Designing a minibinder against an effector-binding domain-containing protein

The target, an effector-binding domain-containing protein or one domain of it: MRFHSDELTAVRRGHLVPEQLEDWVPSACAVVAEHLRHHGIAPTGYPFARWHPLPGGVIEAEAGFPVRAPIANTGEIEASSLPAGPVLAVWHTDPDEKLPLSYHAVQDWLETEEAVATGDSWEIYHDLPTCYRVGTRIEIVQPILFPTASPHRN

The starting binder, 79 residues long: GKKRYIPVLIMFGPKDYYVVHVDENDPLLKELLELQKLFNERKNAVEDGESDDVEEVNEIKEKILAVIKKIDEKFAAEQ

Structure prediction before any mutation:
């Protein structure tokens, strides 16, 4: 568990079905990387993706890079952010088919620690290539909070 | 037939990355992705203490860079 500082990002957004993520995420990250390079903007970390399900089996997704300062919106590439606050970070280091197990570990940790998820998790892609779940080092970041423990007064 | 160029990101670190444009059906794309998988496997084995063969990791990186060069040259020639 660590504290995440408010982190500015440059992203491409999409409304997708889950089956499209495999092709969409690496393409989105590549498009953002090219935009940043063209404008002389250095990313401050590895590429990431974040999404949440919507009704009807659609997901709202964003993918891109953290940056030091807000970028100018272009309609295709947008300024965004990742939330400050306590987070759980879980490393997925096995190639592919165990990713649901890593998310189960997040849920088990939440139950054990009596913590509550406060928003969508995101994935950070540490390996080459930085394609959706092609590499073996993916960091899963889950924003959390600890509800106030019942006060014990005598 | 029809060529459809896609951007592909290759990243060794936040400031050590490349974006190439390659036809989605180009055999060089398959070669690039296979080398990337091998690079990650060998790099992770070294970092985890399961191997000490740092030279192999560097050799695979050089192969990736060579494929990137071929892709860039091919893209430039087709513009």
């Amino acid at each position: 568990m660590r504290f995440h500082s408010d982190e500015l990002t440059a992203v491409r957004r999409g409304h997708l079905v889950p089956e499209q993520l495999e092709d969409w995420v690496p393409s989105a990250c590549a498009v953002v990387a090219e935009h940043l390079r063209h404008h002389g903007i250095a990313p401050t970390g590895y590429p990431f993706a974040r999404w949440h399900p919507l009704p009807g089996g659609v997901i709202e997704a964003e993918a891109g890079f953290p940056v030091r300062a807000p970028i100018a919106n272009t309609g295709e590439i947008e300024a965004s952010s990742l939330p400050a606050g306590p987070v759980l970070a879980v490393w997925h280091t096995d190639p592919d088919e165990k990713l649901p197990l890593s998310y189960h570990a997040v849920q088990d940790w939440l139950e054990t620690e009596e913590a509550v998820a406060t928003g969508d998790s995101w994935e950070i892609y540490h390996d080459l290539p930085t394609c959706y779940r092609v590499g073996t080092r993916i960091e899963i970041v889950q924003p959390i909070l600890f509800p106030t423990a019942s006060p014990h007064r005598n | 037939g029809k060529k459809r160029y896609i951007p592909v990101l290759i990243m060794f670190g936040p400031k050590d990355y490349y974006v190439v444009h390659v036809d989605e059906n180009d055999p060089l794309l398959k070669e690039l992705l296979e080398l990337q998988k091998l690079f990650n496997e060998r790099k992770n084995a070294v970092e985890d203490g399961e191997s000490d063969d740092v030279e192999e990791v560097n050799e695979i990186k050089e192969k990736i860079l060579a494929v990137i060069k071929k892709i860039d040259e091919k893209f430039a020639a087709e513009q």

The site combined a helical stretch of the target, from C29 to R37, with loops carrying Y46, P47, F65, H126 to T130, and R137. Two binder strands lay against the helical stretch and nearby loops, while the binder's first helix faced target D127, L128 and R137. All structures and binding changes here came from a computer model that judged predicted interfaces, and none was measured.

1. The first mutant combined N40→Y and N44→E in the binder's helix. N40 had hydrogen-bonded to the backbone of target L128, and N44 to target D127 and R137. The pair was predicted to diminish binding sharply. E44 formed a salt bridge with R137 but sat near the negative D127, Y40 lost the backbone bond, and neighbouring salt bridges disappeared. Repulsion and lost polar contacts may both have contributed.

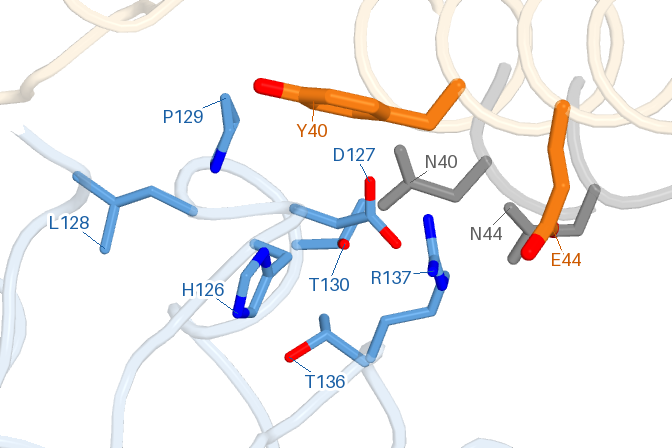
N40→Y and N44→E near target D127, L128 and R137, with old side chains gray, new ones orange and target residues blue. In every panel, a dashed line is a polar contact in that particular model; a bond that most other predictions lack is treated as absent in the text.

2. N44→V replaced the same asparagine alone, again giving up its hydrogen bonds to target D127 and R137. The modelled interface deteriorated. Valine touched only R137, and binder K43 and D48 lost their salt bridges. This short side chain apparently offered too little in exchange.

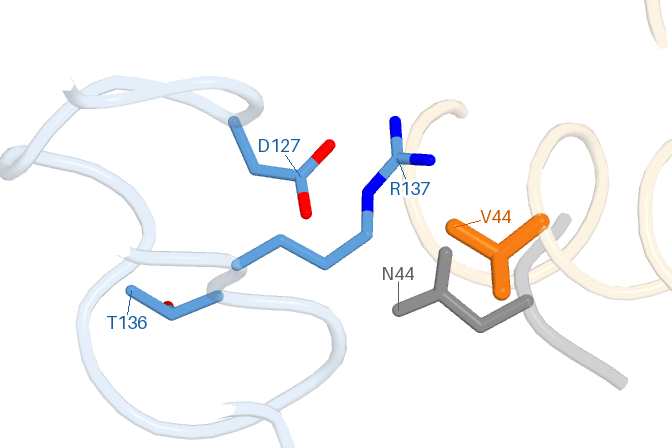
N44→V beside target D127, T136 and R137.

3. R4→K changed a binder loop residue with no lasting target contact, and P7→K a strand residue resting on target A30. Together they were predicted to boost binding, and this mutant became the current lead. K4 stayed uninvolved, while K7 packed against target E34 and formed a salt bridge with it. That charge pair was the likelier cause, though the mutations were not separated.

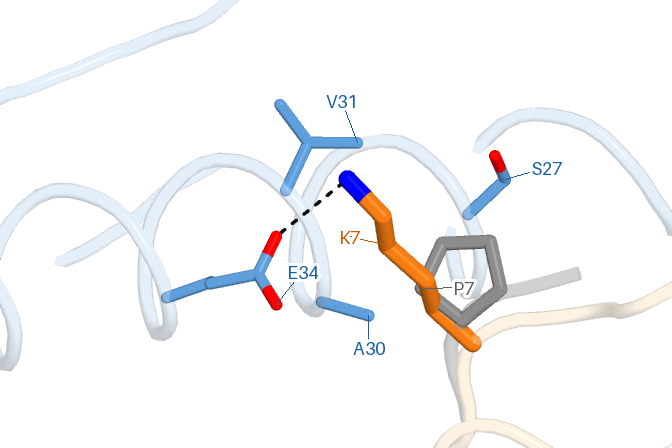
P7→K near target A30, V31 and E34.

4. I10→V and V19→S shortened a residue that grazed target L128 and made polar one that packed against target A33 and E34. They were predicted to destabilize the complex severely. No reliable pose emerged, so the new contacts were unknown. Weaker hydrophobic packing, at the interface or within the binder, was one possibility.

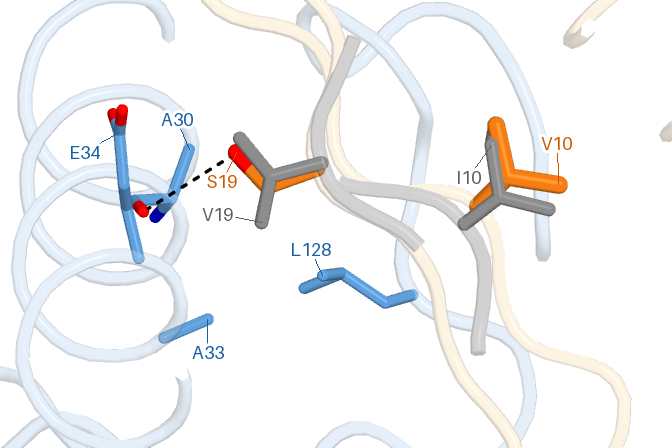
V19→S and I10→V with target A30, A33, E34 and L128.

5. Next came M11→D and E47→W. The methionine had lain against target Y46, P47, F65 and T130, and the glutamate had paired with target R137. The modelled interface deteriorated greatly. D11 only brushed the patch, and W47 touched R137 without a salt bridge. A short, charged side chain probably suited that largely nonpolar patch poorly, although either mutation could have been costly.

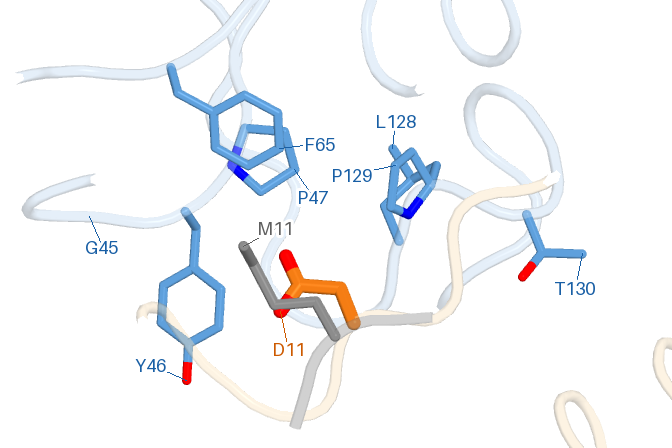
M11→D facing target Y46, P47 and F65.

6. G13→E and Q36→Y altered a glycine that skimmed target Y46 and a glutamine that packed against target L128. The modelled interface improved, and both mutations joined the current lead. E13 made no consistent contact, but Y36 reached target T130 and V134, and binder V8 picked up target C131. The broad ring may have covered this loop better, though its contribution was not isolated.

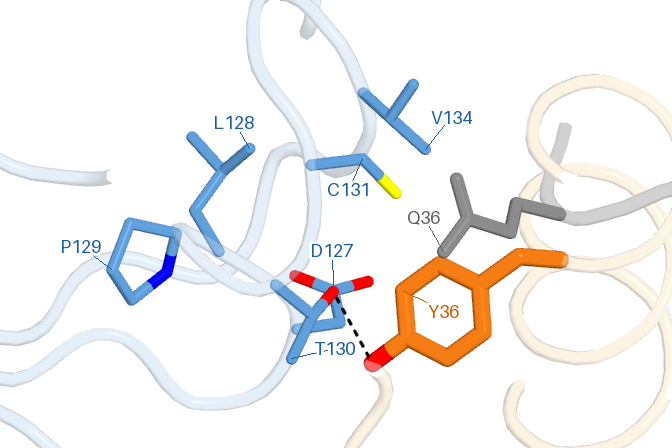
Q36→Y near target L128, T130 and V134.

7. K15→G removed a side chain that touched target A42, while H21→K replaced a hydrogen-bond partner of target E34. This mutant was predicted to diminish binding. K21 formed a salt bridge with E34, but G15 lost contact and binder Y36 left target T130. With binder K7 already engaging E34, another positive charge may have added little.

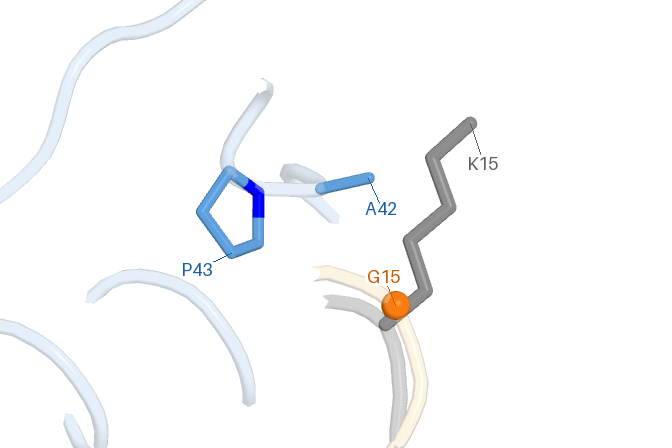
K15→G beside target A42 and P43.

8. K7→N changed only the lysine paired with target E34. It was predicted to destabilize the complex strongly. Asparagine made just glancing contact with target A30, V31 and E34, suggesting that lysine's reach and charge both mattered.

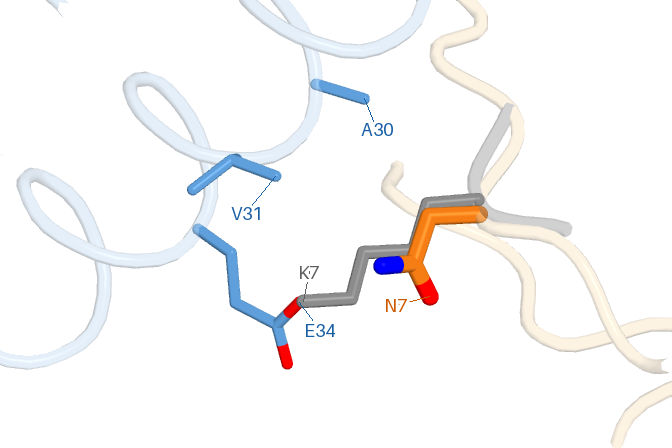
K7→N with target A30, V31 and E34.

9. L9→I swapped a leucine for its isomer. L9 had packed against target C29, A30, A33 and T130, and its backbone had hydrogen-bonded to that of T130. Even this modest change was predicted to diminish binding greatly. Isoleucine kept the helix contacts and reached target F65, but lost T130. Branching next to the backbone probably altered how the strand sat.

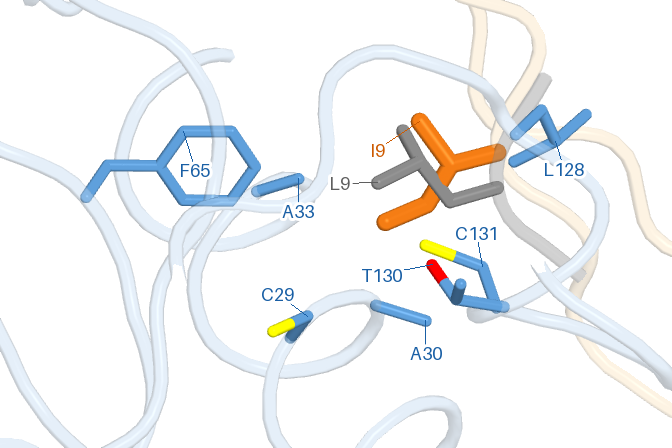
L9→I among target C29, A30, A33, F65 and T130.

10. V8→Y and N40→R enlarged residues touching target C131 and D127, respectively. The modelled interface deteriorated. R40 gained a salt bridge to D127 and a hydrogen bond to the backbone of target H126, so its contacts did not explain the loss. Y8 settled against target T130 as binder Y36 left it, hinting at competition between the rings.

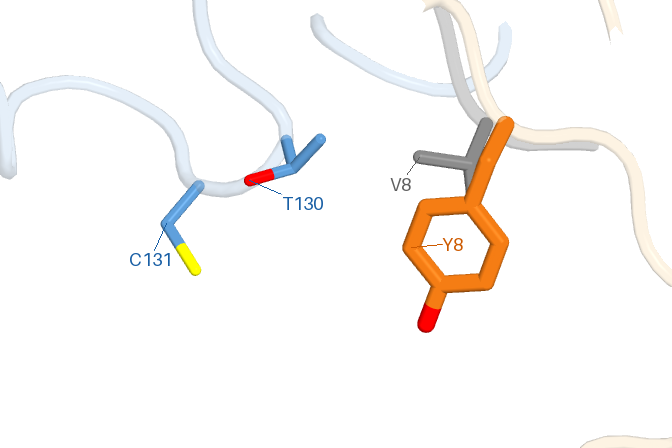
V8→Y beside target T130 and C131.

11. P14→G and Y17→W came together. The proline had rested on target G45 and Y46, and the tyrosine had packed against target A33, R37 and P43, hydrogen-bonding to A33 and R37. The pair was predicted to destabilize the complex substantially. G14 lost contact, and W17 kept the packing without the hydrogen bonds. A looser loop and the missing hydroxyl were both plausible causes.

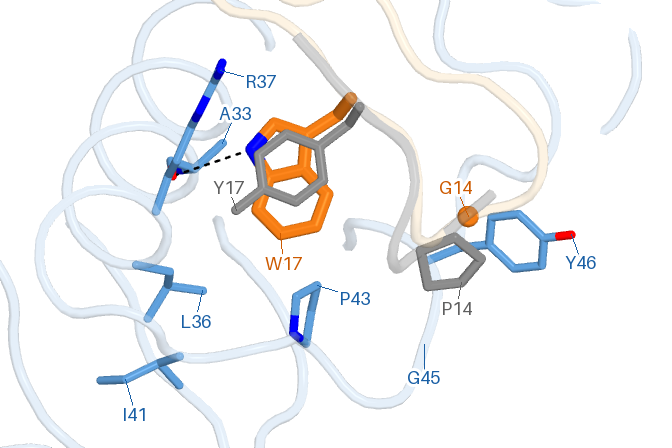
Y17→W and P14→G with target A33, R37, P43, G45 and Y46.

12. F12→L and K15→S trimmed a residue at the fringe of target Y46 and one touching target A42. The modelled interface deteriorated markedly. Neither replacement held a target contact. Such small losses hardly accounted for the result, and F12 may have supported the binder's own fold.

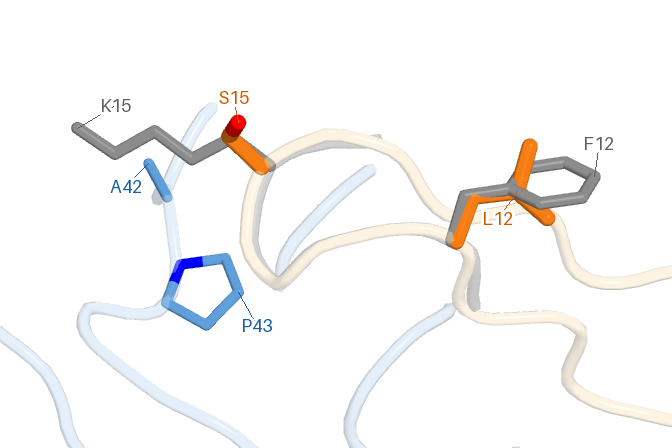
K15→S and F12→L, with target A42 and P43.

13. L9→F and K15→R put larger side chains at the leucine between target A30 and T130 and the lysine on target A42. A steep drop in binding was predicted. R15 kept A42 and hydrogen-bonded to the backbone of target P43. F9 reached target F65 and L128 but lost C29 and T130, again suggesting that leucine's shape mattered, though this mutation was not tested alone.

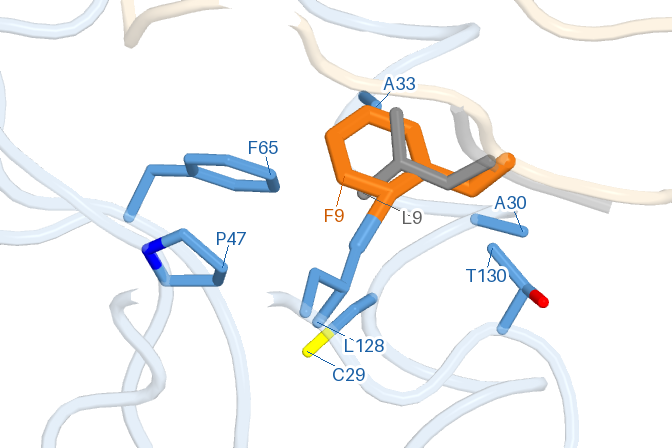
L9→F among target C29, A30, F65, L128 and T130.

14. M11→S and E13→Q changed the methionine on target Y46, P47 and F65, along with a glutamate that had no regular partner. They were predicted to destabilize the complex heavily. Q13 hydrogen-bonded to Y46, but S11 retreated from P47 and F65. As with aspartate, a short polar residue seemed unable to replace methionine's packing.

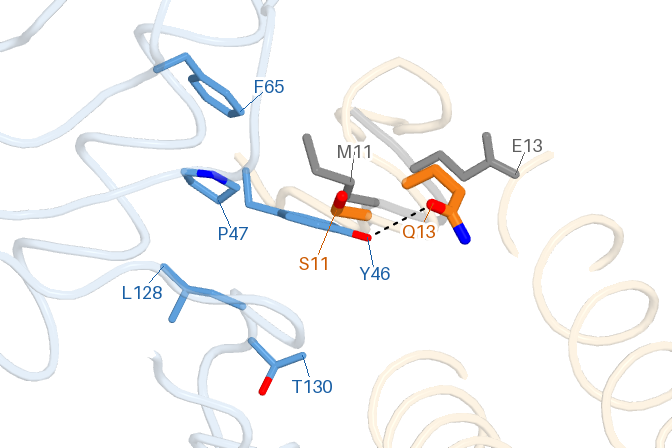
M11→S and E13→Q near target Y46, P47 and F65.

15. P14→K and E47→I replaced the proline on target G45 and Y46 and a salt-bridge partner of target R137. The modelled interface deteriorated sharply. K14 retained proline's partners, while I47 made no lasting contact. The cost could have come from the lost charge pair, a less rigid loop, or both.

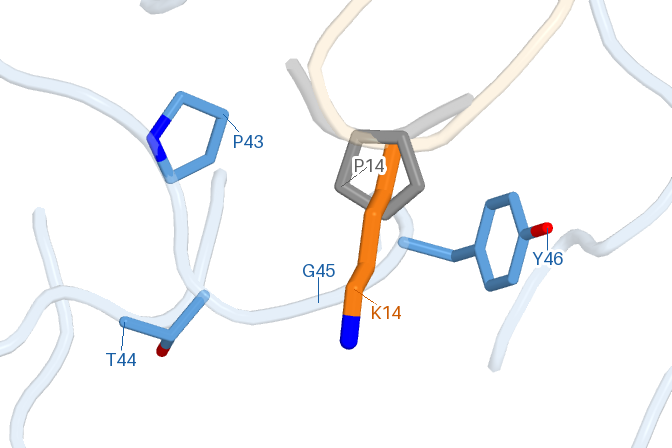
P14→K beside target G45 and Y46.

16. L9→G removed the side chain wedged among target C29, A30, A33 and T130. This was predicted to diminish binding drastically. Glycine scarcely met the target, and binder V8, M11 and V19 also lost contacts. The leucine appeared to help seat its neighbours.

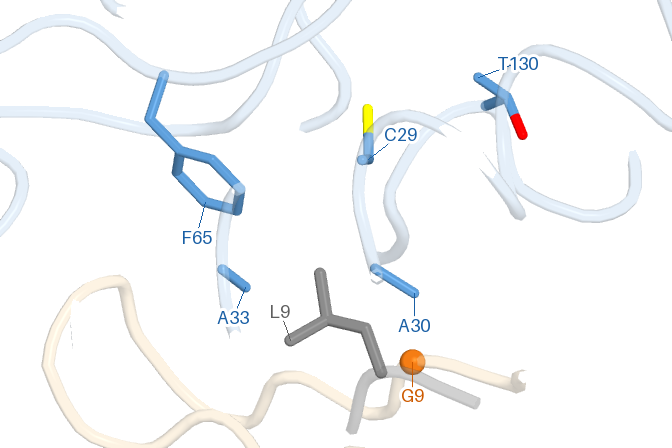
L9→G with target C29, A30, A33 and T130.

17. P14→R changed only the proline against target G45 and Y46. The mutation was predicted to destabilize the complex greatly. Arginine touched the same residues, yet binder Y17 lost its hydrogen bond to the backbone of target A33. Proline's constraint on the loop probably mattered, consistent with the glycine and lysine mutants.

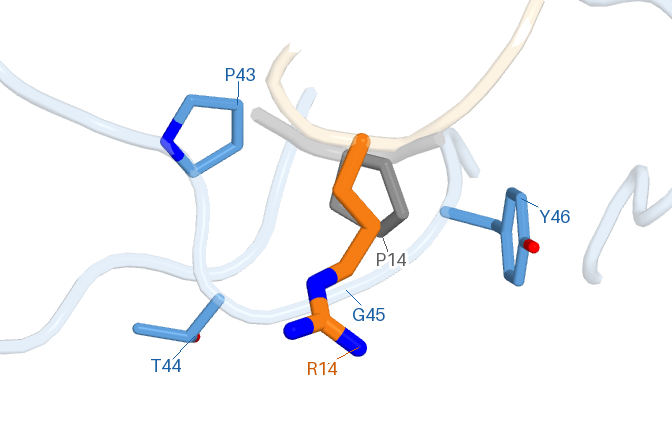
P14→R beside target G45 and Y46.

18. N44→F put an aromatic ring in place of the asparagine hydrogen-bonded to target D127 and R137. It was predicted to boost binding, and the mutant became the current lead. F44 packed against target H126, D127, T136 and R137, while binder Y36 shifted to target D127 and P129. Unlike valine, phenylalanine was apparently broad enough to repay the lost hydrogen bonds with packing.

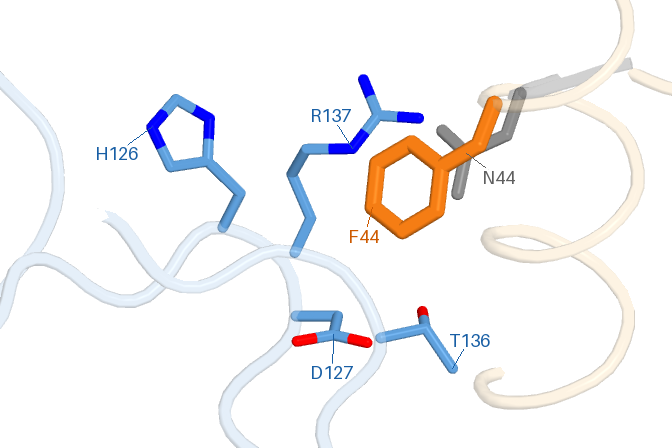
N44→F among target H126, D127, T136 and R137.

That last mutant was the best overall, carrying R4→K, P7→K, G13→E, Q36→Y and N44→F. Its interface was modelled with confidence, and it was predicted to bind far better than the starting design.

The final binder: GKKKYIKVLIMFEPKDYYVVHVDENDPLLKELLELYKLFNERKFAVEDGESDDVEEVNEIKEKILAVIKKIDEKFAAEQ

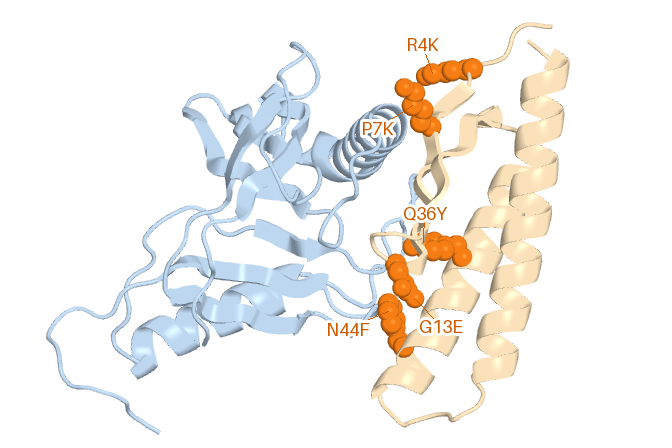
The final complex, with the target pale blue, the binder pale orange and side chains changed from the start as orange spheres.

For this target, the predictions favored leucine at binder position 9, against target A30 and F65, a rigid proline at 14, and a long positive side chain at 7 for target E34. In the binder's helix, they favored a broad aromatic ring at 44, against target H126, D127, T136 and R137. Evidence from paired mutations also supported methionine at 11 on the target's Y46, P47 and F65 patch, tyrosines at 17 and 36, valine at 19, and an acid at 47 facing target R137. The predictions argued against reshaping L9, replacing P14, putting short polar residues at 7, 11 or 19, and adding a salt bridge at the expense of existing packing.